Mutational analysis of a minibinder against a STAS/SEC14 domain-containing protein

The target was a STAS/SEC14 domain-containing protein from a Cytophagales bacterium, possibly a single domain of it, and the binder was a helical miniprotein of 67 residues.

Target sequence: MVEEGFCIMQIIRDDEYAAVVYCPDTKCVQVRWNNGEGPGQREVFDQILQLIQERPTFTYIADIREQGVVSDVSRGWMETELLPVAIMSGLKKVAVVVEEEIFKQFFRQPAHPPLTQSPQYLEFRYMYSLEEAQTWATEVYNYYDGRVSHVA

Starting binder sequence: NKFNFDFDEEEKEYMIDFLIELGPKSGAYAVKLAKENGQYELALRLIEAAIDKYPEDGIEMLEKFLQ

The two are predicted to dock like this:
């Protein structure tokens, strides 16, 4: 994670449930969810909500490839709590990194309108690699001009 | 100050519509966040939109807000 193509990261948490890091240079919160079981998953989620509120954050990356299938409970936390916190905090990008074959097998069409009425203020994307998400996180978002800075 | 509340009116209208469309649980959470951060006008606008879309939940939000 820290080894390839991403900035200096502050380790917020690294335990059986998740690795949570914050990159101040790109204002990015990046989470890799591990396959640990138990109440610690809720604790990690609460910490992520707090982190997004307390530090300048433009991008949130959730890597769920180790978890596999996204549970209804986790989807509920995202819709009920993360999305309100994100939009009220001024976050611009949410990337969820999924395992491609598993995701296509269990994919459900998002019920919420952000992608269809995606405002220029918050974008939500599913992606198949951490590198894609990190590249997207570094792109300069220019709402009024629609320009995207691409670094090769 | 945990949130960025420097939104213009168009941004606020979008935010309200987005949060209420997510459903009453998301709307209630947004009302709570707005109130905790002193954004009482935003909280009341969220409640108004909630009452319009899901009246019973919206009224409950108003009752809790007034406590």
């Amino acid at each position: 994670m820290v080894e390839e193509g991403f900035c200096i990261m502050q380790i917020i948490r690294d335990d059986e449930y998740a690795a949570v890091v914050y990159c101040p240079d790109t204002k990015c919160v990046q989470v890799r969810w591990n396959n640990g079981e138990g109440p610690g998953q809720r604790e990690v989620f609460d910490q992520i909500l707090q982190l997004i509120q307390e530090r300048p954050t433009f991008t949130y990356i959730a890597d769920i490839r180790e978890q596999g299938v996204v549970s209804d409970v986790s989807r509920g936390w995202m819709e009920t709590e993360l999305l309100p916190v994100a939009i009220m905090s001024g976050l611009k990008k949410v990337a969820v990194v999924v395992e491609e074959e598993i995701f296509k097998q269990f994919f459900r069409q998002p019920a919420h309108p952000p992608l269809t009425q995606s405002p220029q203020y918050l974008e939500f994307r599913y992606m198949y690699s951490l590198e894609e998400a990190q590249t997207w996180a570094t792109e300069v978002y220019n709402y009024y001009d629609g320009r995207v800075s691409h670094v090769a | 100050n945990k949130f960025n509340f420097d939104f213009d009116e168009e941004e606020k209208e979008y935010m309200i519509d987005f949060l209420i469309e997510l459903g009453p649980k998301s709307g209630a959470y947004a009302v709570k966040l707005a109130k905790e951060n002193g954004q009482y006008e935003l909280a009341l606008r969220l409640i108004e939109a909630a009452i319009d879309k899901y009246p019973e939940d919206g009224i409950e939000m108003l009752e809790k807000f007034l406590q």

The site centred on a helical stretch of the target from E79 to S89, where L83, P84, V85, I87 and M88 offered a nonpolar surface. It was flanked by Q53 and by a loop containing Q120, Y121 and L122. The starting binder met it with an N-terminal loop (F3, F5, F7), helix 1 (E11, Y14, M15, F18, L19, L22) and helix 2 (S26, Y29, L33).

All structures and all effects on binding were inferred by computation, and none was measured. Each design was made from, and compared with, the best design up to that point, called the template. Mutations always refer to the binder.

(1) Y14V was predicted to make no difference to binding. In helix 1, Y14 had rested against P119 and Y121 of the target loop, whereas the smaller valine only grazed Y121. The aromatic contact therefore seemed to contribute little in this setting. The starting design remained the template.

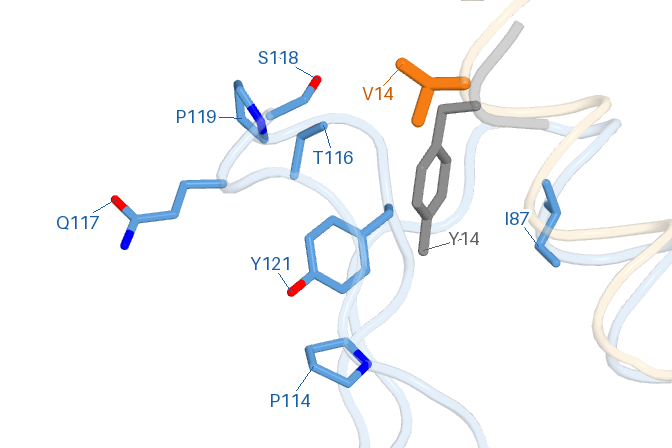
Y14V near target I87, P119 and Y121, with the old side chain in gray, the new one in orange and target residues in blue. Dashes in these pictures mark polar contacts in a single prediction; the discussion ignores those that don't recur across predictions.

(2) E10Y and E21I were evaluated together. This binder was predicted to bind much more weakly than the template, and it could not be placed on the target with confidence. Neither glutamate, both in helix 1, had made a steady target contact, so the contacts did not explain the result. Trading charged side chains for hydrophobic ones may have disfavored the fold or its docking, but the two effects could not be separated. Both mutations were discarded.

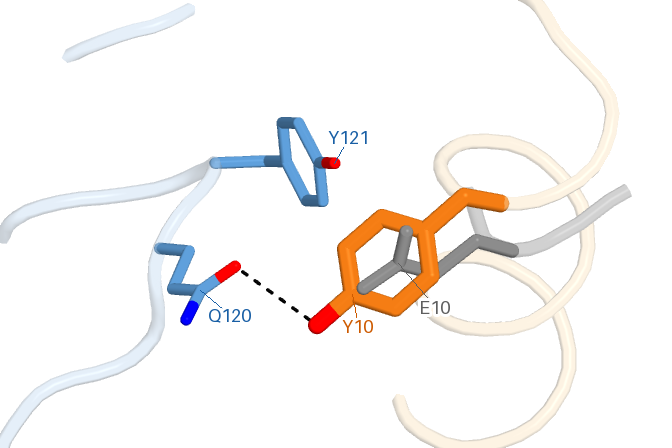
E10Y near target Q120 and Y121.

(3) Relative to the template, S26A was expected to bind about the same. The serine, in helix 2, had formed a hydrogen bond with the backbone of target E79. Alanine could not make that bond and instead packed against target T80, while binder K25 gained contact with T80 and binder Y29 with V85. The new packing may have offset the lost bond. The template kept its serine.

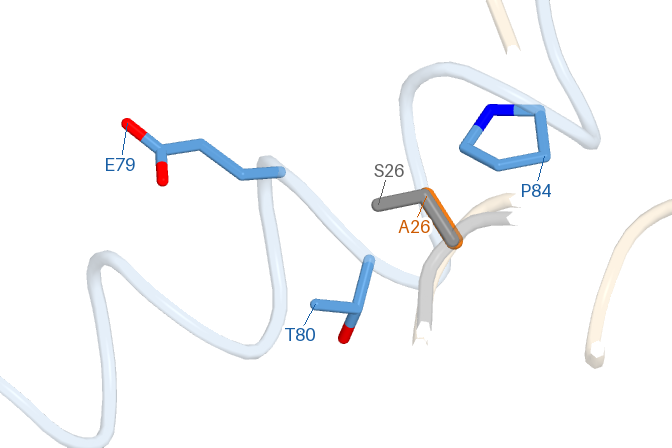
S26A beside target E79, T80 and P84.

(4) Once L42F was introduced, the binder was predicted to bind the target far more tightly. L42, in helix 3, had hardly reached target M88, but the larger phenylalanine packed against it. Aromatic rings pair well with the flexible, polarizable side chain of methionine, and F42 probably completed a pocket to which binder F5, F7, M15, L19 and L33 already contributed. Binder F3 lost its contact with target S89, evidently at little cost. This design became the template.

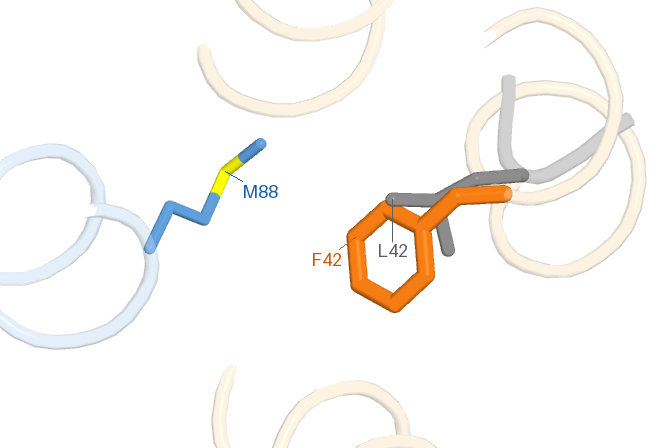
L42F beside target M88.

(5) For binding to the target, the combination of L19V and Y29D was predicted to be very harmful, and no reliable binding pose emerged. In the template, L19 of helix 1 lay against target P84, I87 and M88, and Y29 of helix 2 covered E81 and P84. Valine shortened a central hydrophobic side chain, while aspartate removed a ring and would have brought a negative charge close to E81. Either could have been responsible, and the pair was not kept.

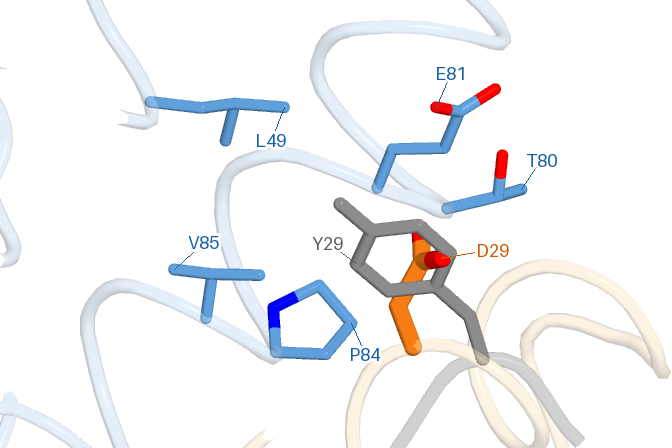
Y29D near target T80, E81, P84 and V85.

(6) When L19V alone was introduced into the template, predicted binding declined sharply. Valine made only marginal contact with target P84 and I87 and no longer reached M88. Binder M15 also lost M88 and binder Y29 lost P84, although F3 regained S89. The shorter, β-branched side chain apparently left the centre of the interface underfilled and loosened the packing around it. This mutation was enough to produce a loss like that of design 5, which left the role of Y29D unresolved. L19 was retained.

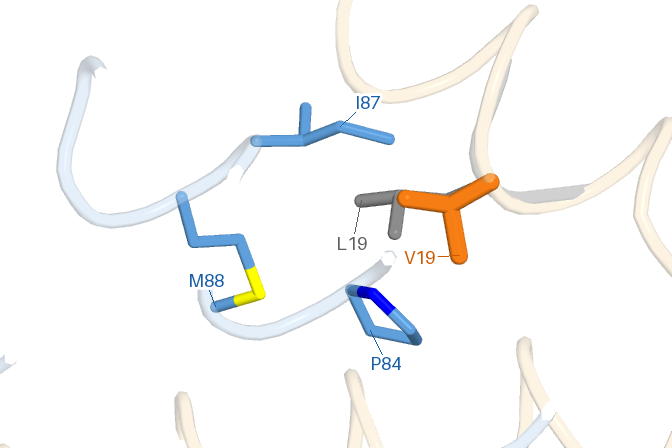
L19V facing target P84, I87 and M88.

(7) F3Y, E10L and Y14F together severely impaired computed binding. In the N-terminal loop, F3 had packed on target M88, whereas Y3 lay against E54, R55, P56 and S89. L10 lost the faint contacts of E10 with target Q120 and Y121. F14 kept the contact of Y14 with Y121 but not that with I87, and binder M15 gained Y121. Withdrawal of a ring from M88 was one plausible cause, although no mutation was tested singly. The template was unchanged.

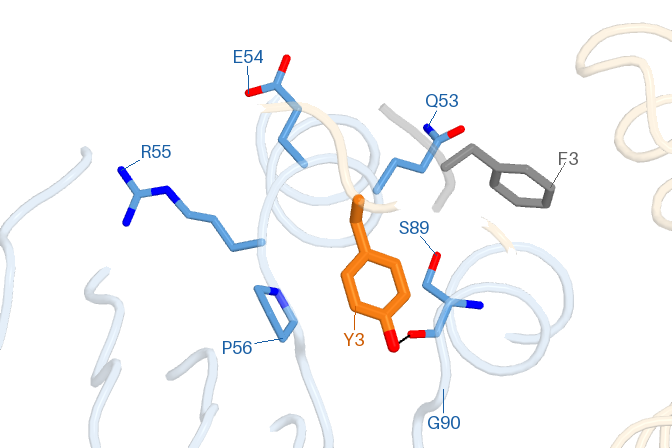
F3Y near target Q53, E54, R55, P56 and S89, with the old binder laid onto the new pose.

(8) D17S and A30V were evaluated as a pair. The resulting binder was expected to bind far more weakly than the template, and its position on the target was uncertain. D17, in helix 1, had made no steady target contact, while A30, in helix 2, had lightly touched target P84 and M88. Valine may have been too bulky for that space, and it favors helices less than alanine does, but a contribution from D17S could not be excluded. Neither mutation was carried forward.

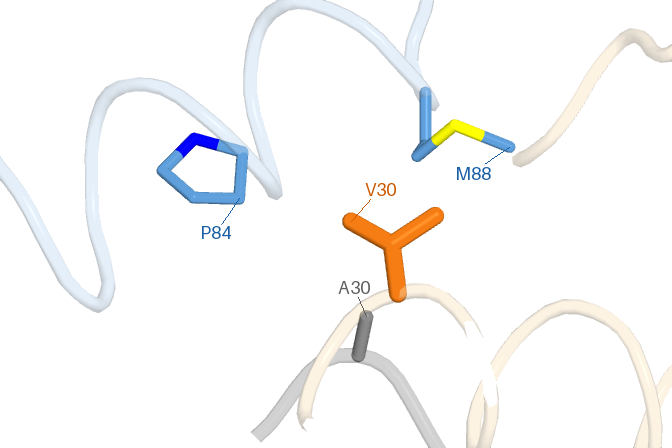
A30V beside target P84 and M88.

(9) Relative to the template, M15Y was predicted to bind worse. M15, in helix 1, had packed on target I87 and M88. Tyrosine kept I87 but exchanged M88 for Y121 and L122, forming a hydrogen bond to the L122 backbone. Elsewhere, binder F3 gained S89 and L33 gained P84, but F7 lost M88 and G90, and L19 lost M88. The new contacts apparently did not repay the disruption around M88, where flexible methionine may have fitted better than a rigid ring. M15 was retained.

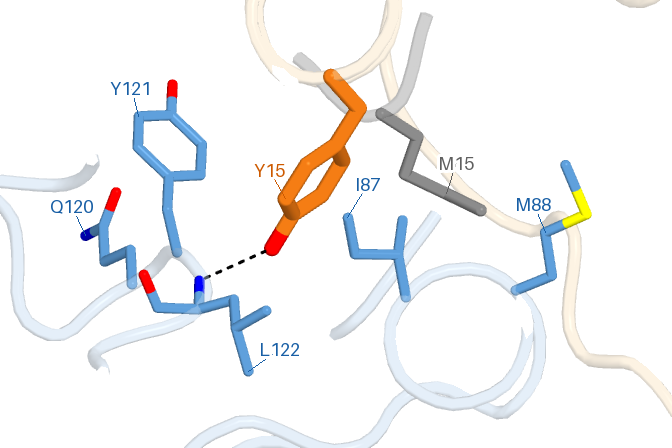
M15Y among target I87, M88, Y121 and L122.

(10) With F3Y, D17E and L19K in place, the binder was predicted to bind the target far more loosely, and no dependable complex was obtained. F3 had contacted target M88, and D17 had lacked a steady partner. L19K would have placed a charged group against the nonpolar P84, I87 and M88, where shedding water is costly. Given the sensitivity of position 19 in design 6, lysine was the likeliest cause, although it was not isolated. The design was set aside.

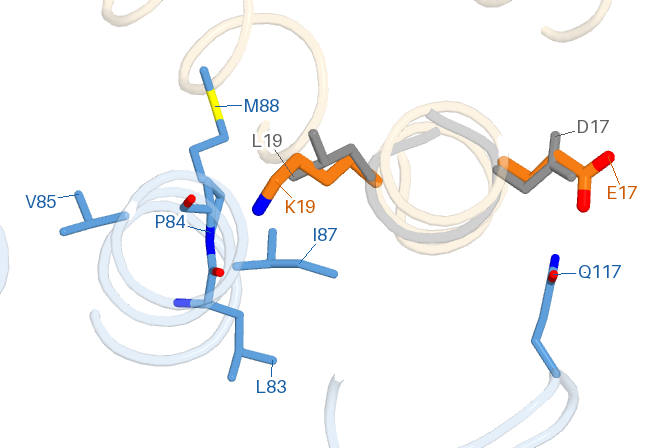
L19K and D17E near target P84, I87, M88 and Q117, with the variant laid onto the earlier design's pose.

(11) For predicted binding, L22Q was strongly detrimental. Like the leucine it replaced in helix 1, glutamine packed on target L83, but binder F18 lost its contact with L122 and binder S26 lost its hydrogen bond to the E79 backbone. A polar amide was probably a poor partner for L83, and the losses on either side suggested that L22 also helped to seat its neighbors. The template kept L22.

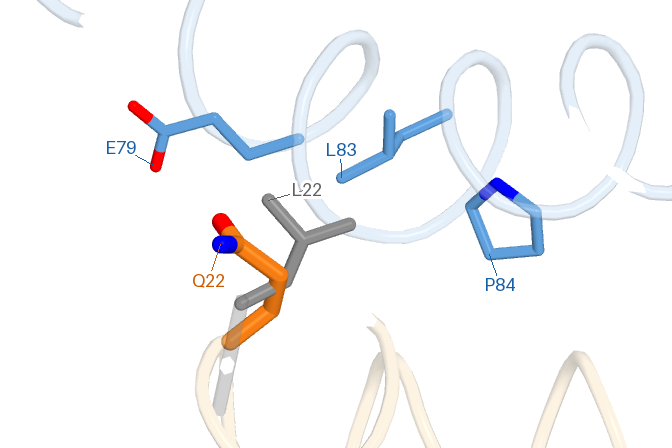
L22Q beside target E79, L83 and P84.

(12) When D17E and F18Q were introduced into helix 1 of the template, modelled binding improved. D17 had made no steady contact, but the longer glutamate formed a hydrogen bond with target Y121. Q18 preserved the packing of F18 on I87 and L122, added Y121, and formed a hydrogen bond to the L122 backbone. Binder Y14 gained Q120 and F3 gained S89, while F7 lost M88. The target loop thus appeared to suit polar side chains long enough to reach its hydroxyl and backbone groups, although credit could not be divided between the mutations. This design became the template.

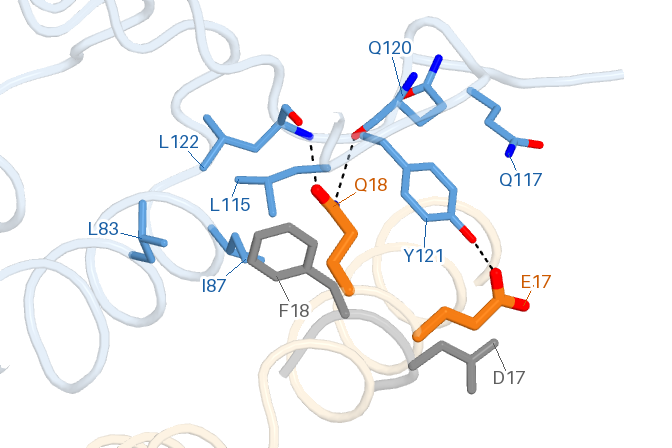
F18Q and D17E near target I87, Q120, Y121 and L122.

(13) Q18H was predicted to weaken binding. Glutamine had packed on target I87, Y121 and L122 and bonded to the L122 backbone, whereas histidine only brushed I87 and T116. The hydrogen bond from binder E17 to Y121 was also lost. Although histidine is polar, its rigid ring seemed unable to reproduce the geometry of the amide, and Q18 may have helped to hold the loop within reach of E17. Q18 was retained.

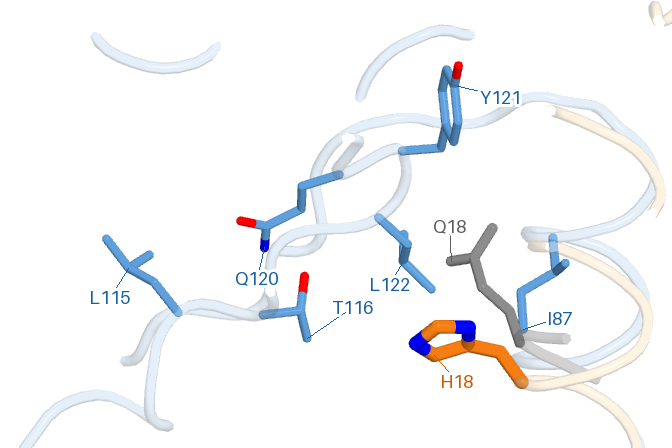
Q18H near target I87, T116, Y121 and L122.

(14) I16V was evaluated next, and this binder was predicted to bind about as strongly as the template. Neither residue at this helix 1 position made a steady target contact, so the removal of a methyl group was not expected to alter the interface directly. Binder E21 gained contact with target L115 without evident benefit. The template kept I16.

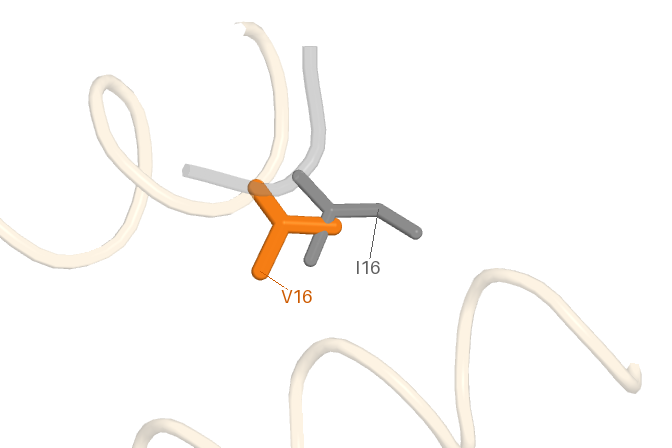
I16V, with no target residue close enough to be drawn.

(15) Relative to the template, the design carrying F5Y, D8S and S26A was expected to bind about equally well. In the N-terminal loop, Y5 lost the contact of F5 with target M88, and position 8 remained without a partner. A26 gave up the hydrogen bond to the E79 backbone and packed on T80 and P84, while binder K25 gained T80. Binder Q18 lost both its packing and its hydrogen bond with L122. These gains and losses may have cancelled, and the mutations were not adopted.

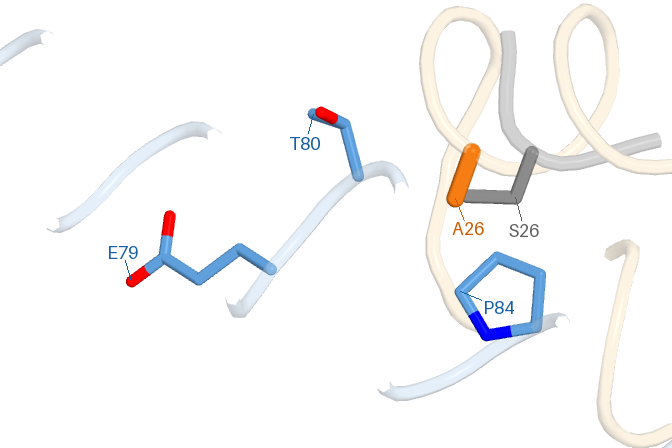
S26A next to target E79, T80 and P84.

(16) Once Y29W was made, the binder was expected to bind the target more loosely. Tryptophan packed on target E81 and P84 just as tyrosine had, so the contacts did not account for the decline. The larger ring may have fitted less well, or the tyrosine hydroxyl may have been useful near E81. Y29 was retained.

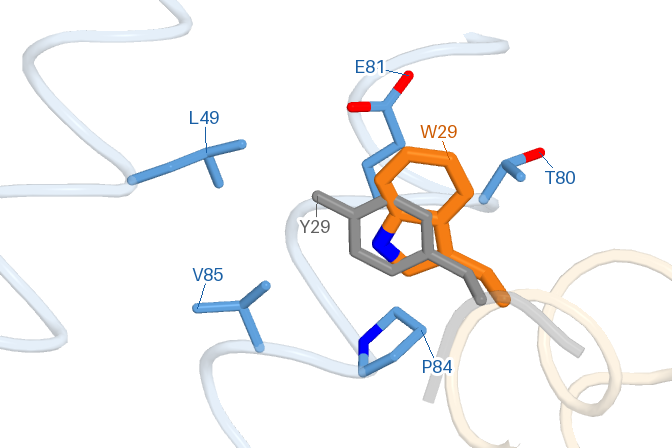
Y29W near target T80, E81, P84 and V85.

(17) For binding to the target, the combination of E11Q, S26A and K64A was predicted to be beneficial. Q11, in helix 1, touched target Q120 as lightly as E11 had, and position 64, in helix 4, made no steady contact before or after. A26 again replaced the hydrogen bond to the E79 backbone with packing on T80 and P84. Because S26A had brought no gain in designs 3 and 15, the contacts alone did not explain the improvement. Removal of the two charges may have contributed, but no mutation could be credited individually. All three were kept.

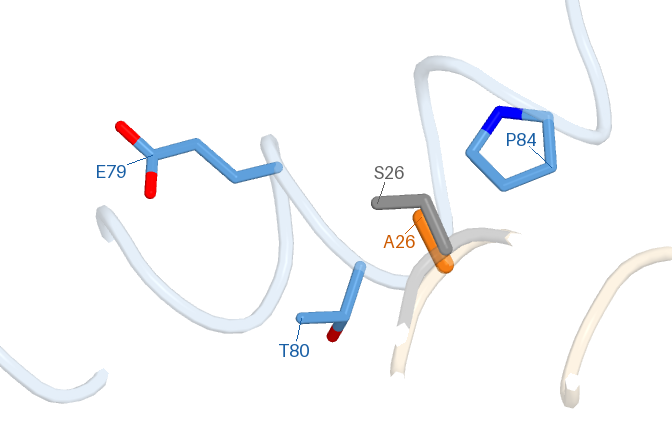
S26A adjacent to target E79, T80 and P84.

Design 17 was the best overall and carried E11Q, D17E, F18Q, S26A, L42F and K64A. Its interface was modelled with confidence, and it was predicted to bind far better than the starting design.

Final binder sequence: NKFNFDFDEEQKEYMIEQLIELGPKAGAYAVKLAKENGQYEFALRLIEAAIDKYPEDGIEMLEAFLQ

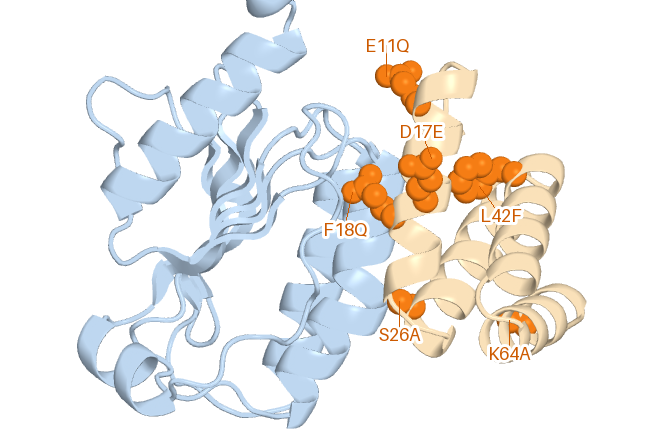
The final complex, with the target in pale blue, the binder in pale orange and side chains that differ from the start as orange spheres.

Overall, the predictions favored close hydrophobic packing on target L83, P84, I87 and M88. Leucine suited binder positions 19 and 22, methionine suited position 15, and phenylalanine at position 42 gave the clearest single gain, joining F3, F5 and L33 around M88. Beside this core, tyrosine was preferred to tryptophan at position 29, and either serine or alanine fitted position 26. At the target loop, the predictions favored flexible polar side chains, with E17 bonding to Y121 and Q18 to the L122 backbone. Positions 14 and 16 tolerated valine where it was tried.

The changes to avoid, on this computed evidence, were a shorter side chain at position 19, a polar one at 22, tyrosine at 15 and histidine at 18. Charges at 19 or 29, valine at 30, tyrosine at 3 and hydrophobic replacements for E10 or E21 occurred only in unfavorable combinations and remained suspect rather than individually established.